# Reading a nanobody interface with YgiN

The starting design is a 121-residue nanobody directed at the quinol monooxygenase YgiN from Bacteroidota. Its CDR1 and CDR2 loops rest against a helical stretch of the target, while CDR3 runs alongside a strand. All structures and binding effects here are computed, not measured.

Target sequence: MNTPLYVFAKFHCQADKVKEMKALLQEFITETLANEEGCITYTYLQSTEDETLFTSLEIWQNSEVEAAHWEMEHMKRLLAKLPEVADGDAEITKYTRA

Starting nanobody: QVQLVESGGGLVQAGGSLRLSCAASGFISPRDWYYWYRQAPGKEREWVAAIGGGGSYTRYADSVKGRFTISRDNAKNTVYLQMNSLKPEDTAVYYCNVLNFRSRGRLRHYWGQGTQVTVSA

Folding the sequences together gives this model.
């Protein structure tokens, strides 16, 4: 099934870890775009009102490739680093084009 | 939602072994990823090991490779850390952490309370 999936993951970093979070997010971007053919768009945005607040902006070819994303080796490795810089939970919302 | 209870910590002489357990309960899934972290006095918490993919994917920090083994018993919802050839520098509070995928589009980390491991010279 070839319905593009739009995904936003919203989260905070620890107040003193903004630089570290941005560096980690760049690794997520680089590895995902390099290794996942079904990834159309993959980036992270930082709030202009709260420097610790971030969201992903993701477009996947379909829901199957987005699901496979979470089993990729780079994801498992990079998510192991996240608890040292993240603050609280991530909220993931998914959309199709209206 | 998710609770983690660590056990198995204690005092052991250098060269000895301990097995830590992390029993998970609540809204958990075979897809959840589990981690062990440790924090020595006056130091930042550091990652030690990870297990995912229903138990088939494992990774270790360089400082523990070859000495520590992470494993999972899905029937018991328990993750283990087998620690062999222990050194005084392994002395720390060890924490279990789970990345939970079953919160309806939420990713949530839950922490245990920690278990003390002390390795005497």
């Amino acid at each position: 099934m070839n319905t593009p999936l739009y995904v936003f993951a919203k989260f905070h970093c620890q107040a003193d870890k903004v630089k570290e979070m941005k560096a980690l997010l760049q690794e997520f971007i680089t590895e995902t775009l390099a290794n996942e053919e079904g990834c159309i768009t993959y980036t992270y945005l930082q709030s202009t009102e709260d420097e610790t607040l971030f969201t992903s902006l993701e477009i996947w070819q379909n829901s199957e490739v987005e699901a496979a994303h979470w089993e990729m080796e780079h994801m498992k490795r990079l998510l192991a680093k996240l608890p040292e810089v993240a603050d609280g939970d991530a909220e993931i919302t998914k959309y199709t084009r209206a | 939602q998710v609770q983690l209870v660590e056990s198995g910590g204690g005092l052991v002489q250098a060269g000895g072994s301990l097995r830590l357990s992390c029993a998970a309960s609540g809204f958990i899934s075979p897809r959840d990823w589990y981690y062990w972290y440790r924090q020595a006095p006056g130091k930042e918490r550091e990652w030690v090991a990870a297990i995912g993919g229903g138990g088939s994917y494992t990774r270790y920090a360089d400082s523990v490779k070859g000495r520590f083994t992470i494993s999972r018993d899905n029937a018991k919802n328990t993750v283990y850390l087998q620690m062999n050839s222990l050194k005084p520098e392994d002395t720390a509070v060890y924490y279990c952490n789970v990345l939970n995928f079953r919160s309806r589009g939420r990713l949530r980390h839950y922490w245990g309370q920690g278990t003390q491991v002390t390795v005497s010279a």

Numbering is sequential along each chain, not by an antibody scheme. Residues belong to the nanobody unless marked as the target's.

On the helical side, Arg31 forms a salt bridge with target Glu71, and Trp33, Tyr37 and Tyr57 pack against target Lys76, Leu79 and Pro83 between them. In CDR3, Gly105 and Leu107 make backbone hydrogen bonds to the strand. Each mutant is made from, and compared with, the incumbent, the best design so far.

## Mutant 1

Tyr57 in CDR2 packs against target Lys76. True or false: with arginine in place of Tyr57, the nanobody binds less tightly.

Prediction: True, binding is weaker. No reliable pose emerges, perhaps because a flexible cation substitutes poorly for a ring beside lysine.

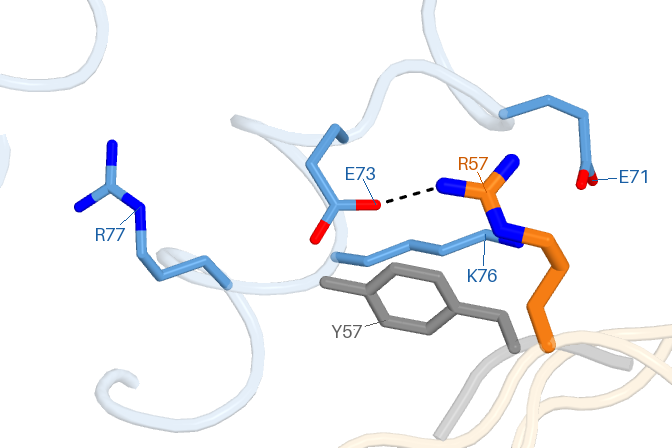
Arginine in place of Tyr57 near target Lys76 and Arg77, with the old side chain gray, the new orange and target residues blue. The close-ups each come from a single predicted structure, whose polar contacts are dashed; the discussion ignores those that don't recur across predictions.

## Mutant 2

Tyr57 contacts target Lys76, and Leu107 packs against target Trp70 and Ile92. Could proline in place of Tyr57, with methionine in place of Leu107, cost the binder some grip?

Prediction: Yes, the grip loosens, and the pose is uncertain. Proline may distort CDR2, but either substitution could be responsible.

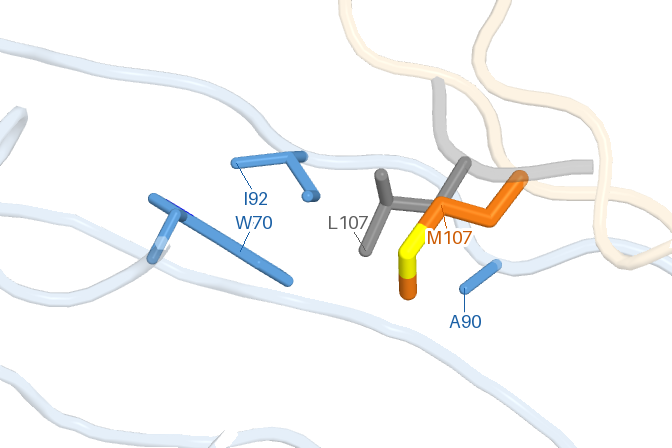
Methionine in place of Leu107, with target Trp70, Ala90 and Ile92.

## Mutant 3

Tyr35 in CDR1 grazes target Leu79, while Gly53 grazes target Lys76, Tyr57's partner. True or false: proline in place of Tyr35, alanine in place of Gly53 and arginine in place of Tyr57 change binding very little.

Prediction: False; binding deteriorates, with no dependable pose. Arg57 is already unfavorable alone, so the others' effects remain unclear.

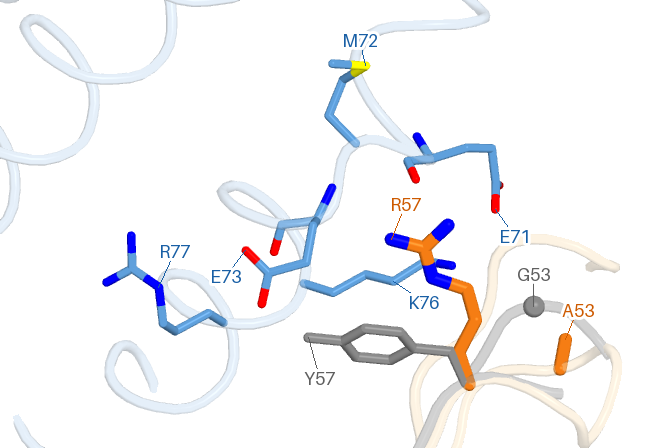
Arg57 and Ala53, laid onto the incumbent's pose near target Glu73 and Lys76.

## Mutant 4

Tyr35 and Leu99 lightly touch target Leu79, as Gly53 does target Lys76. Would phenylalanine in place of Tyr35, asparagine in place of Gly53 and alanine in place of Leu99 improve the binder?

Prediction: Probably not; it looks worse. The complex is poorly defined, and these light contacts do not explain why.

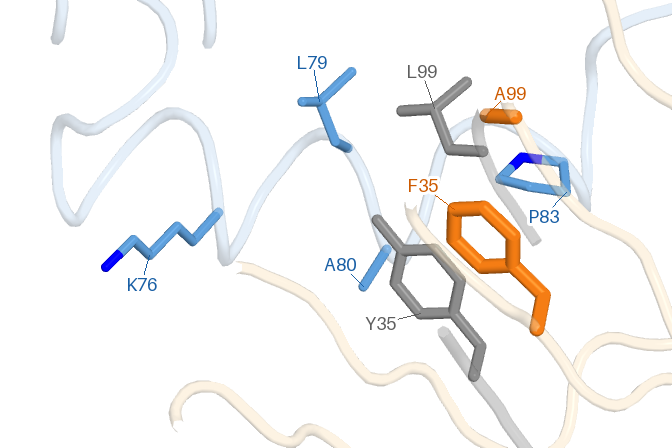
Phe35 and Ala99 replacing tyrosine and leucine, near target Leu79 and Pro83.

## Mutant 5

Tyr57 meets target Lys76, Leu107 meets target Trp70 and Ile92, and Arg108 pairs with target Asp89. Do phenylalanine in place of Tyr57, valine in place of Leu107 and tyrosine in place of Arg108 gain affinity?

Prediction: No, they reduce it, leaving the placement uncertain. A shorter hydrophobic side chain and a missing charge could both contribute.

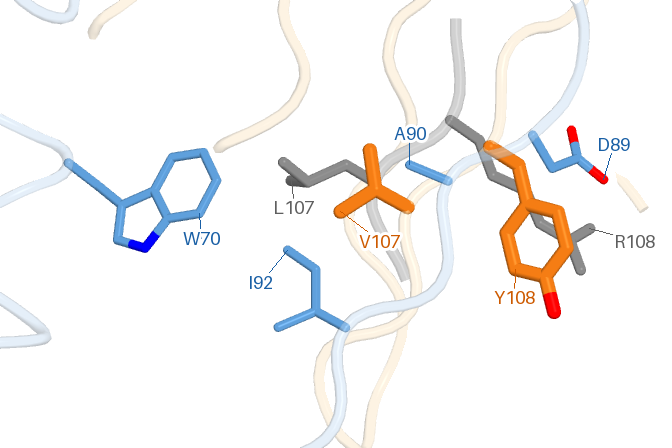
Val107 and Tyr108 replacing leucine and arginine, near target Trp70, Asp89 and Ile92.

## Mutant 6

Tyr35 only brushes target Leu79. Tell me whether phenylalanine in place of Tyr35, alone, affects binding.

Prediction: It seems to: binding weakens, and no convincing pose remains. Only the hydroxyl is removed, suggesting that it matters.

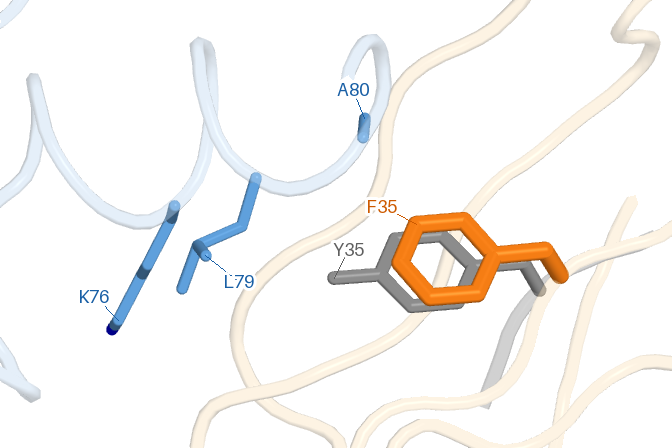
Phenylalanine in place of Tyr35, with target Lys76, Leu79 and Ala80.

## Mutant 7

In CDR3, Phe101 packs against target Trp70, and Gly105 bonds to the backbone of target Ile92. True or false: isoleucine in place of Phe101 and leucine in place of Gly105 make binding less tight.

Prediction: False; it is much tighter, and this mutant becomes the incumbent. Both contacts persist, and Leu105 adds packing against target Lys94. Better fit at 101 or a less flexible strand at 105 may help.

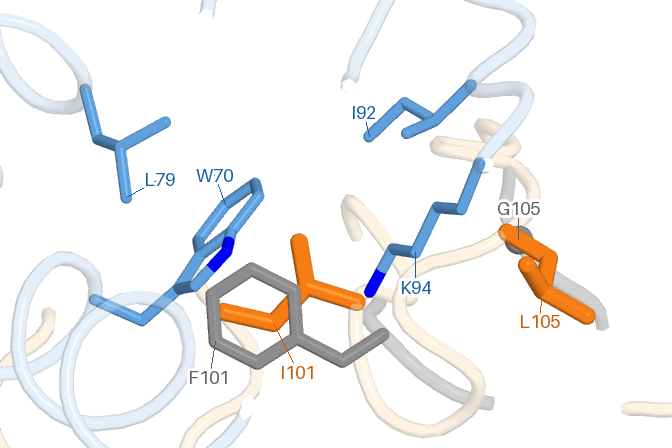
Ile101 and Leu105 replacing phenylalanine and glycine, with target Trp70, Ile92 and Lys94.

## Mutant 8

Leu105 bonds to target Ile92's backbone and leans on target Lys94. Could aspartate in place of Leu105 cost some grip?

Prediction: Yes, the grip loosens greatly. The backbone bond survives, but the packing goes and no salt bridge replaces it. Aspartate favors strands poorly and may be costly to shield from water.

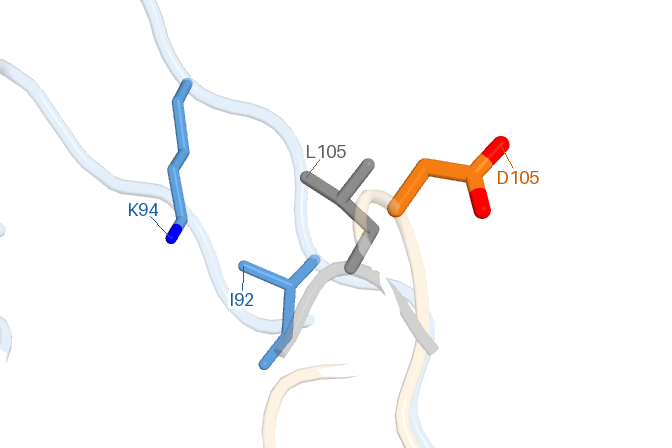
Aspartate in place of Leu105, with target Ile92 and Lys94.

## Mutant 9

Tyr34 has no steady target contact, Leu105 meets target Ile92 and Lys94, and Arg106 pairs with target Glu91. True or false: phenylalanine in place of Tyr34, valine in place of Leu105 and alanine in place of Arg106 change binding very little.

Prediction: False; binding improves, and all three carry forward. Phe34 still lacks steady contact, and Ala106 skims the strand, while Arg108 takes over the salt bridge to target Glu91. Val105 keeps the backbone bond without packing on target Lys94. Valine's strand preference may help, though no substitution is isolated.

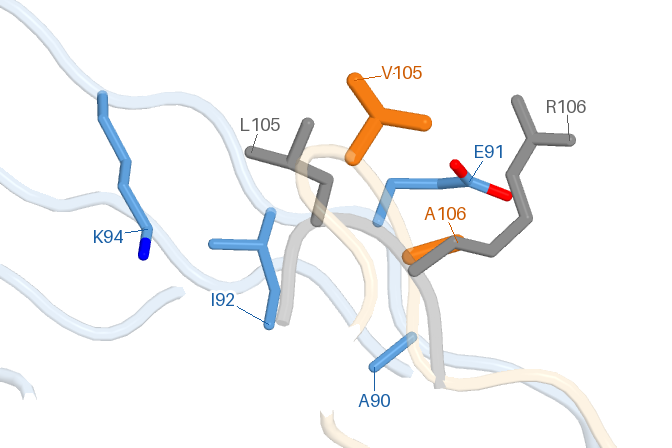
Val105 and Ala106 replacing leucine and arginine, along target Ala90, Glu91 and Ile92.

## Mutant 10

Tyr57 now covers target Lys76, Arg77 and Ala80. Arg59, also in CDR2, packs against target Ala80 and Lys81 and pairs with target Glu84. Would glutamine in place of Tyr57 and tyrosine in place of Arg59 improve the binder?

Prediction: Probably not; it looks far worse, with no trustworthy pose. Losing both the ring at 57 and the charge at 59 may unseat CDR2.

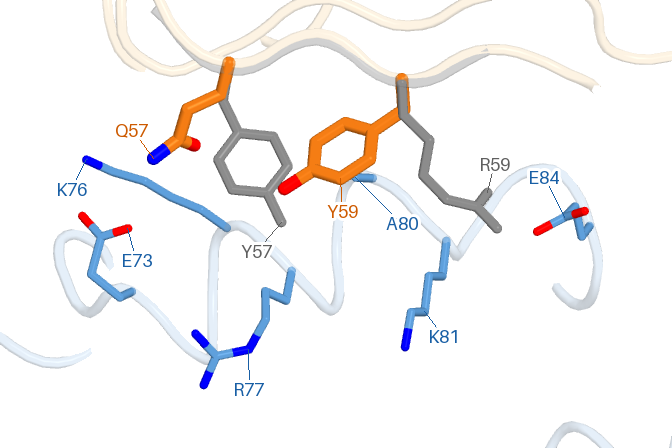
Gln57 and Tyr59, laid onto the incumbent's pose near target Lys76, Ala80 and Glu84.

## Mutant 11

Arg102 in CDR3 makes no lasting target contact. Is histidine in place of Arg102 a gain-of-affinity substitution?

Prediction: Yes, affinity improves, giving a new incumbent. His102 makes no lasting contact either, so contacts do not explain the gain.

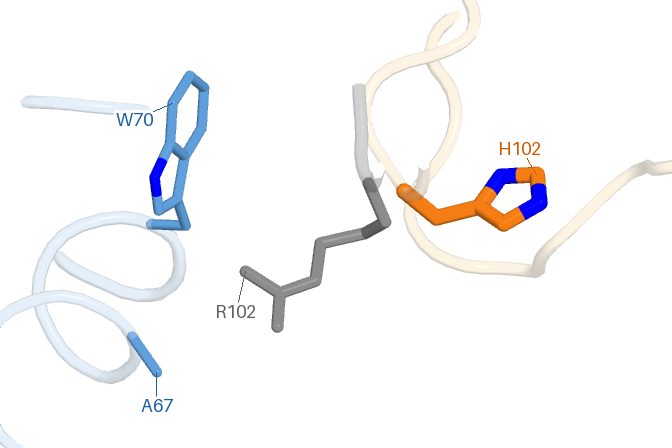
Histidine in place of Arg102, with target Ala67 and Trp70.

## Mutant 12

Tyr35 now hydrogen-bonds to target Leu79's backbone and packs against target Pro83. Tell me whether asparagine in place of Tyr35 affects binding.

Prediction: It seems to: binding weakens sharply, and the pose is unresolved. Asparagine can hydrogen-bond but is probably too short here.

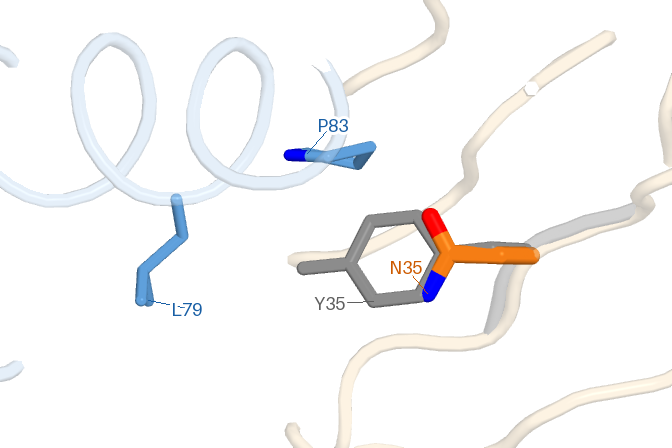
Asparagine in place of Tyr35, laid onto the incumbent's pose near target Leu79 and Pro83.

## Mutant 13

Tyr35 still contacts target Leu79 and Pro83. True or false: arginine in place of Tyr35 binds less tightly.

Prediction: True, much less tightly, with no reliable placement. Arginine has reach, but this site seems to want a ring and hydroxyl together.

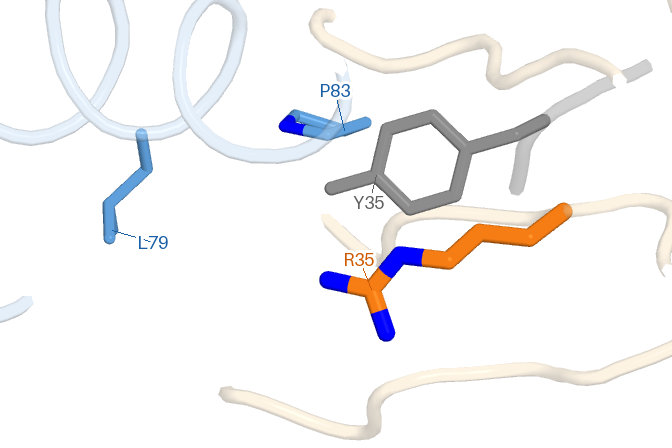
Arginine in place of Tyr35, with target Leu79 and Pro83.

## Mutant 14

Ile101 now just touches target Trp70 and Leu79. Could phenylalanine in place of Ile101, restoring the original residue, cost some grip?

Prediction: Yes, the grip loosens considerably. Phe101 packs against target Trp70 and Arg108 against target Asp89, but Tyr35 and Arg59 lose their hydrogen bonds to the target backbone, and Tyr57 leaves target Ala80. The bulkier ring may shift the nanobody on the helix.

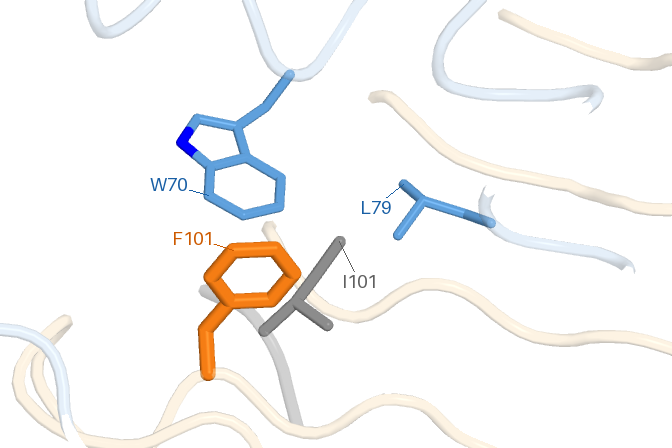
Phenylalanine in place of Ile101, with target Trp70 and Leu79.

## Mutant 15

Trp33 and Tyr57 cover the helix around target Lys76 and Ala80, while Leu107 packs against target Trp70, Ala90 and Ile92. True or false: tyrosine in place of Trp33, asparagine in place of Tyr57 and histidine in place of Leu107 change binding very little.

Prediction: False; binding deteriorates badly, and no clear pose forms. Smaller or more polar side chains probably pack less well, though blame cannot be divided.

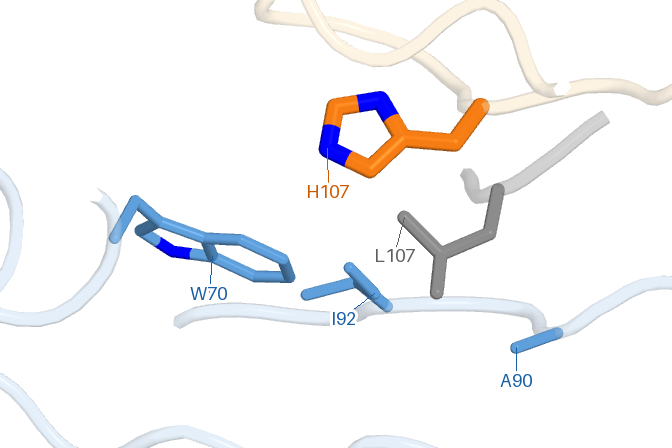
Histidine in place of Leu107, laid onto the incumbent's pose near target Trp70 and Ile92.

## Mutant 16

Arg59 pairs with target Glu84 and bonds to target Ala80's backbone; Arg108 pairs with target Asp89 and Glu91. Would isoleucine in place of Arg59 and alanine in place of Arg108 improve the binder?

Prediction: Probably not; it looks much worse, and its position is doubtful. Neither replacement can form salt bridges, a likely cause.

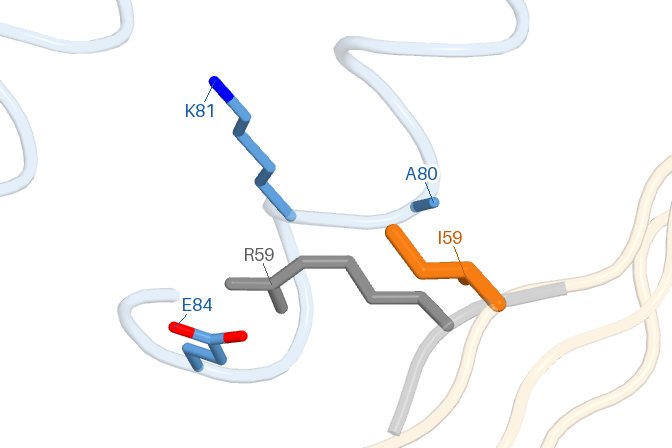
Isoleucine in place of Arg59, with target Ala80, Lys81 and Glu84.

## Mutant 17

Arg31 pairs with target Glu71, Arg104 grazes target Ile92 and Lys94, and Arg108 pairs with target Asp89 and Glu91. Do lysine in place of Arg31, glutamine in place of Arg104 and tyrosine in place of Arg108 gain affinity?

Prediction: No, affinity falls steeply. Lys31 keeps its salt bridge and Gln104 gains a backbone-mediated hydrogen bond with target Lys94, but Tyr108 merely packs against target Asp89. Arg59 also loses its hydrogen bond to target Ala80. The missing charge at 108 is a plausible, unisolated cause.

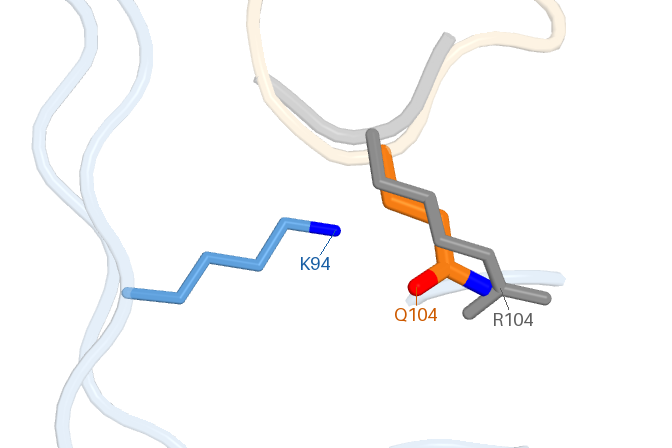
Glutamine in place of Arg104, with target Lys94.

## What this target wants

The best design is mutant 11, carrying Phe34, Ile101, His102, Val105 and Ala106. It is predicted to bind far better than the start, with a confidently modelled interface.

Final nanobody: QVQLVESGGGLVQAGGSLRLSCAASGFISPRDWFYWYRQAPGKEREWVAAIGGGGSYTRYADSVKGRFTISRDNAKNTVYLQMNSLKPEDTAVYYCNVLNIHSRVALRHYWGQGTQVTVSA

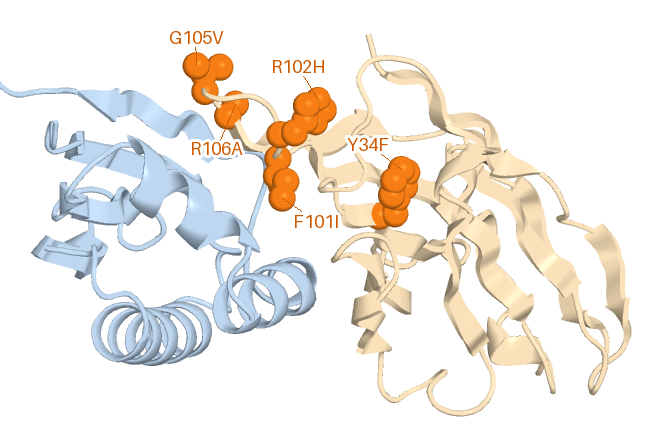
The final complex, with the target pale blue, the nanobody pale orange and side chains that differ from the start as orange spheres.

Against the helix, the predictions favor aromatic packing from Trp33, Tyr35, Tyr57 and framework Trp47, with Tyr35 also bonding to target Leu79's backbone. Along the strand, they favor backbone pairing through an uncharged, hydrophobic residue at 105 and through Leu107, which also packs against target Trp70 and Ile92. The favored design matches the target's acidic residues with Arg31, Arg59 and Arg108, and has histidine at 102. Support for Arg31, Trp33, Trp47, Arg59, Leu107 and Arg108 comes only from contacts or combined substitutions.

The predictions argue against replacing Tyr35, putting arginine at 57 or aspartate at 105, and using phenylalanine rather than the smaller isoleucine at 101.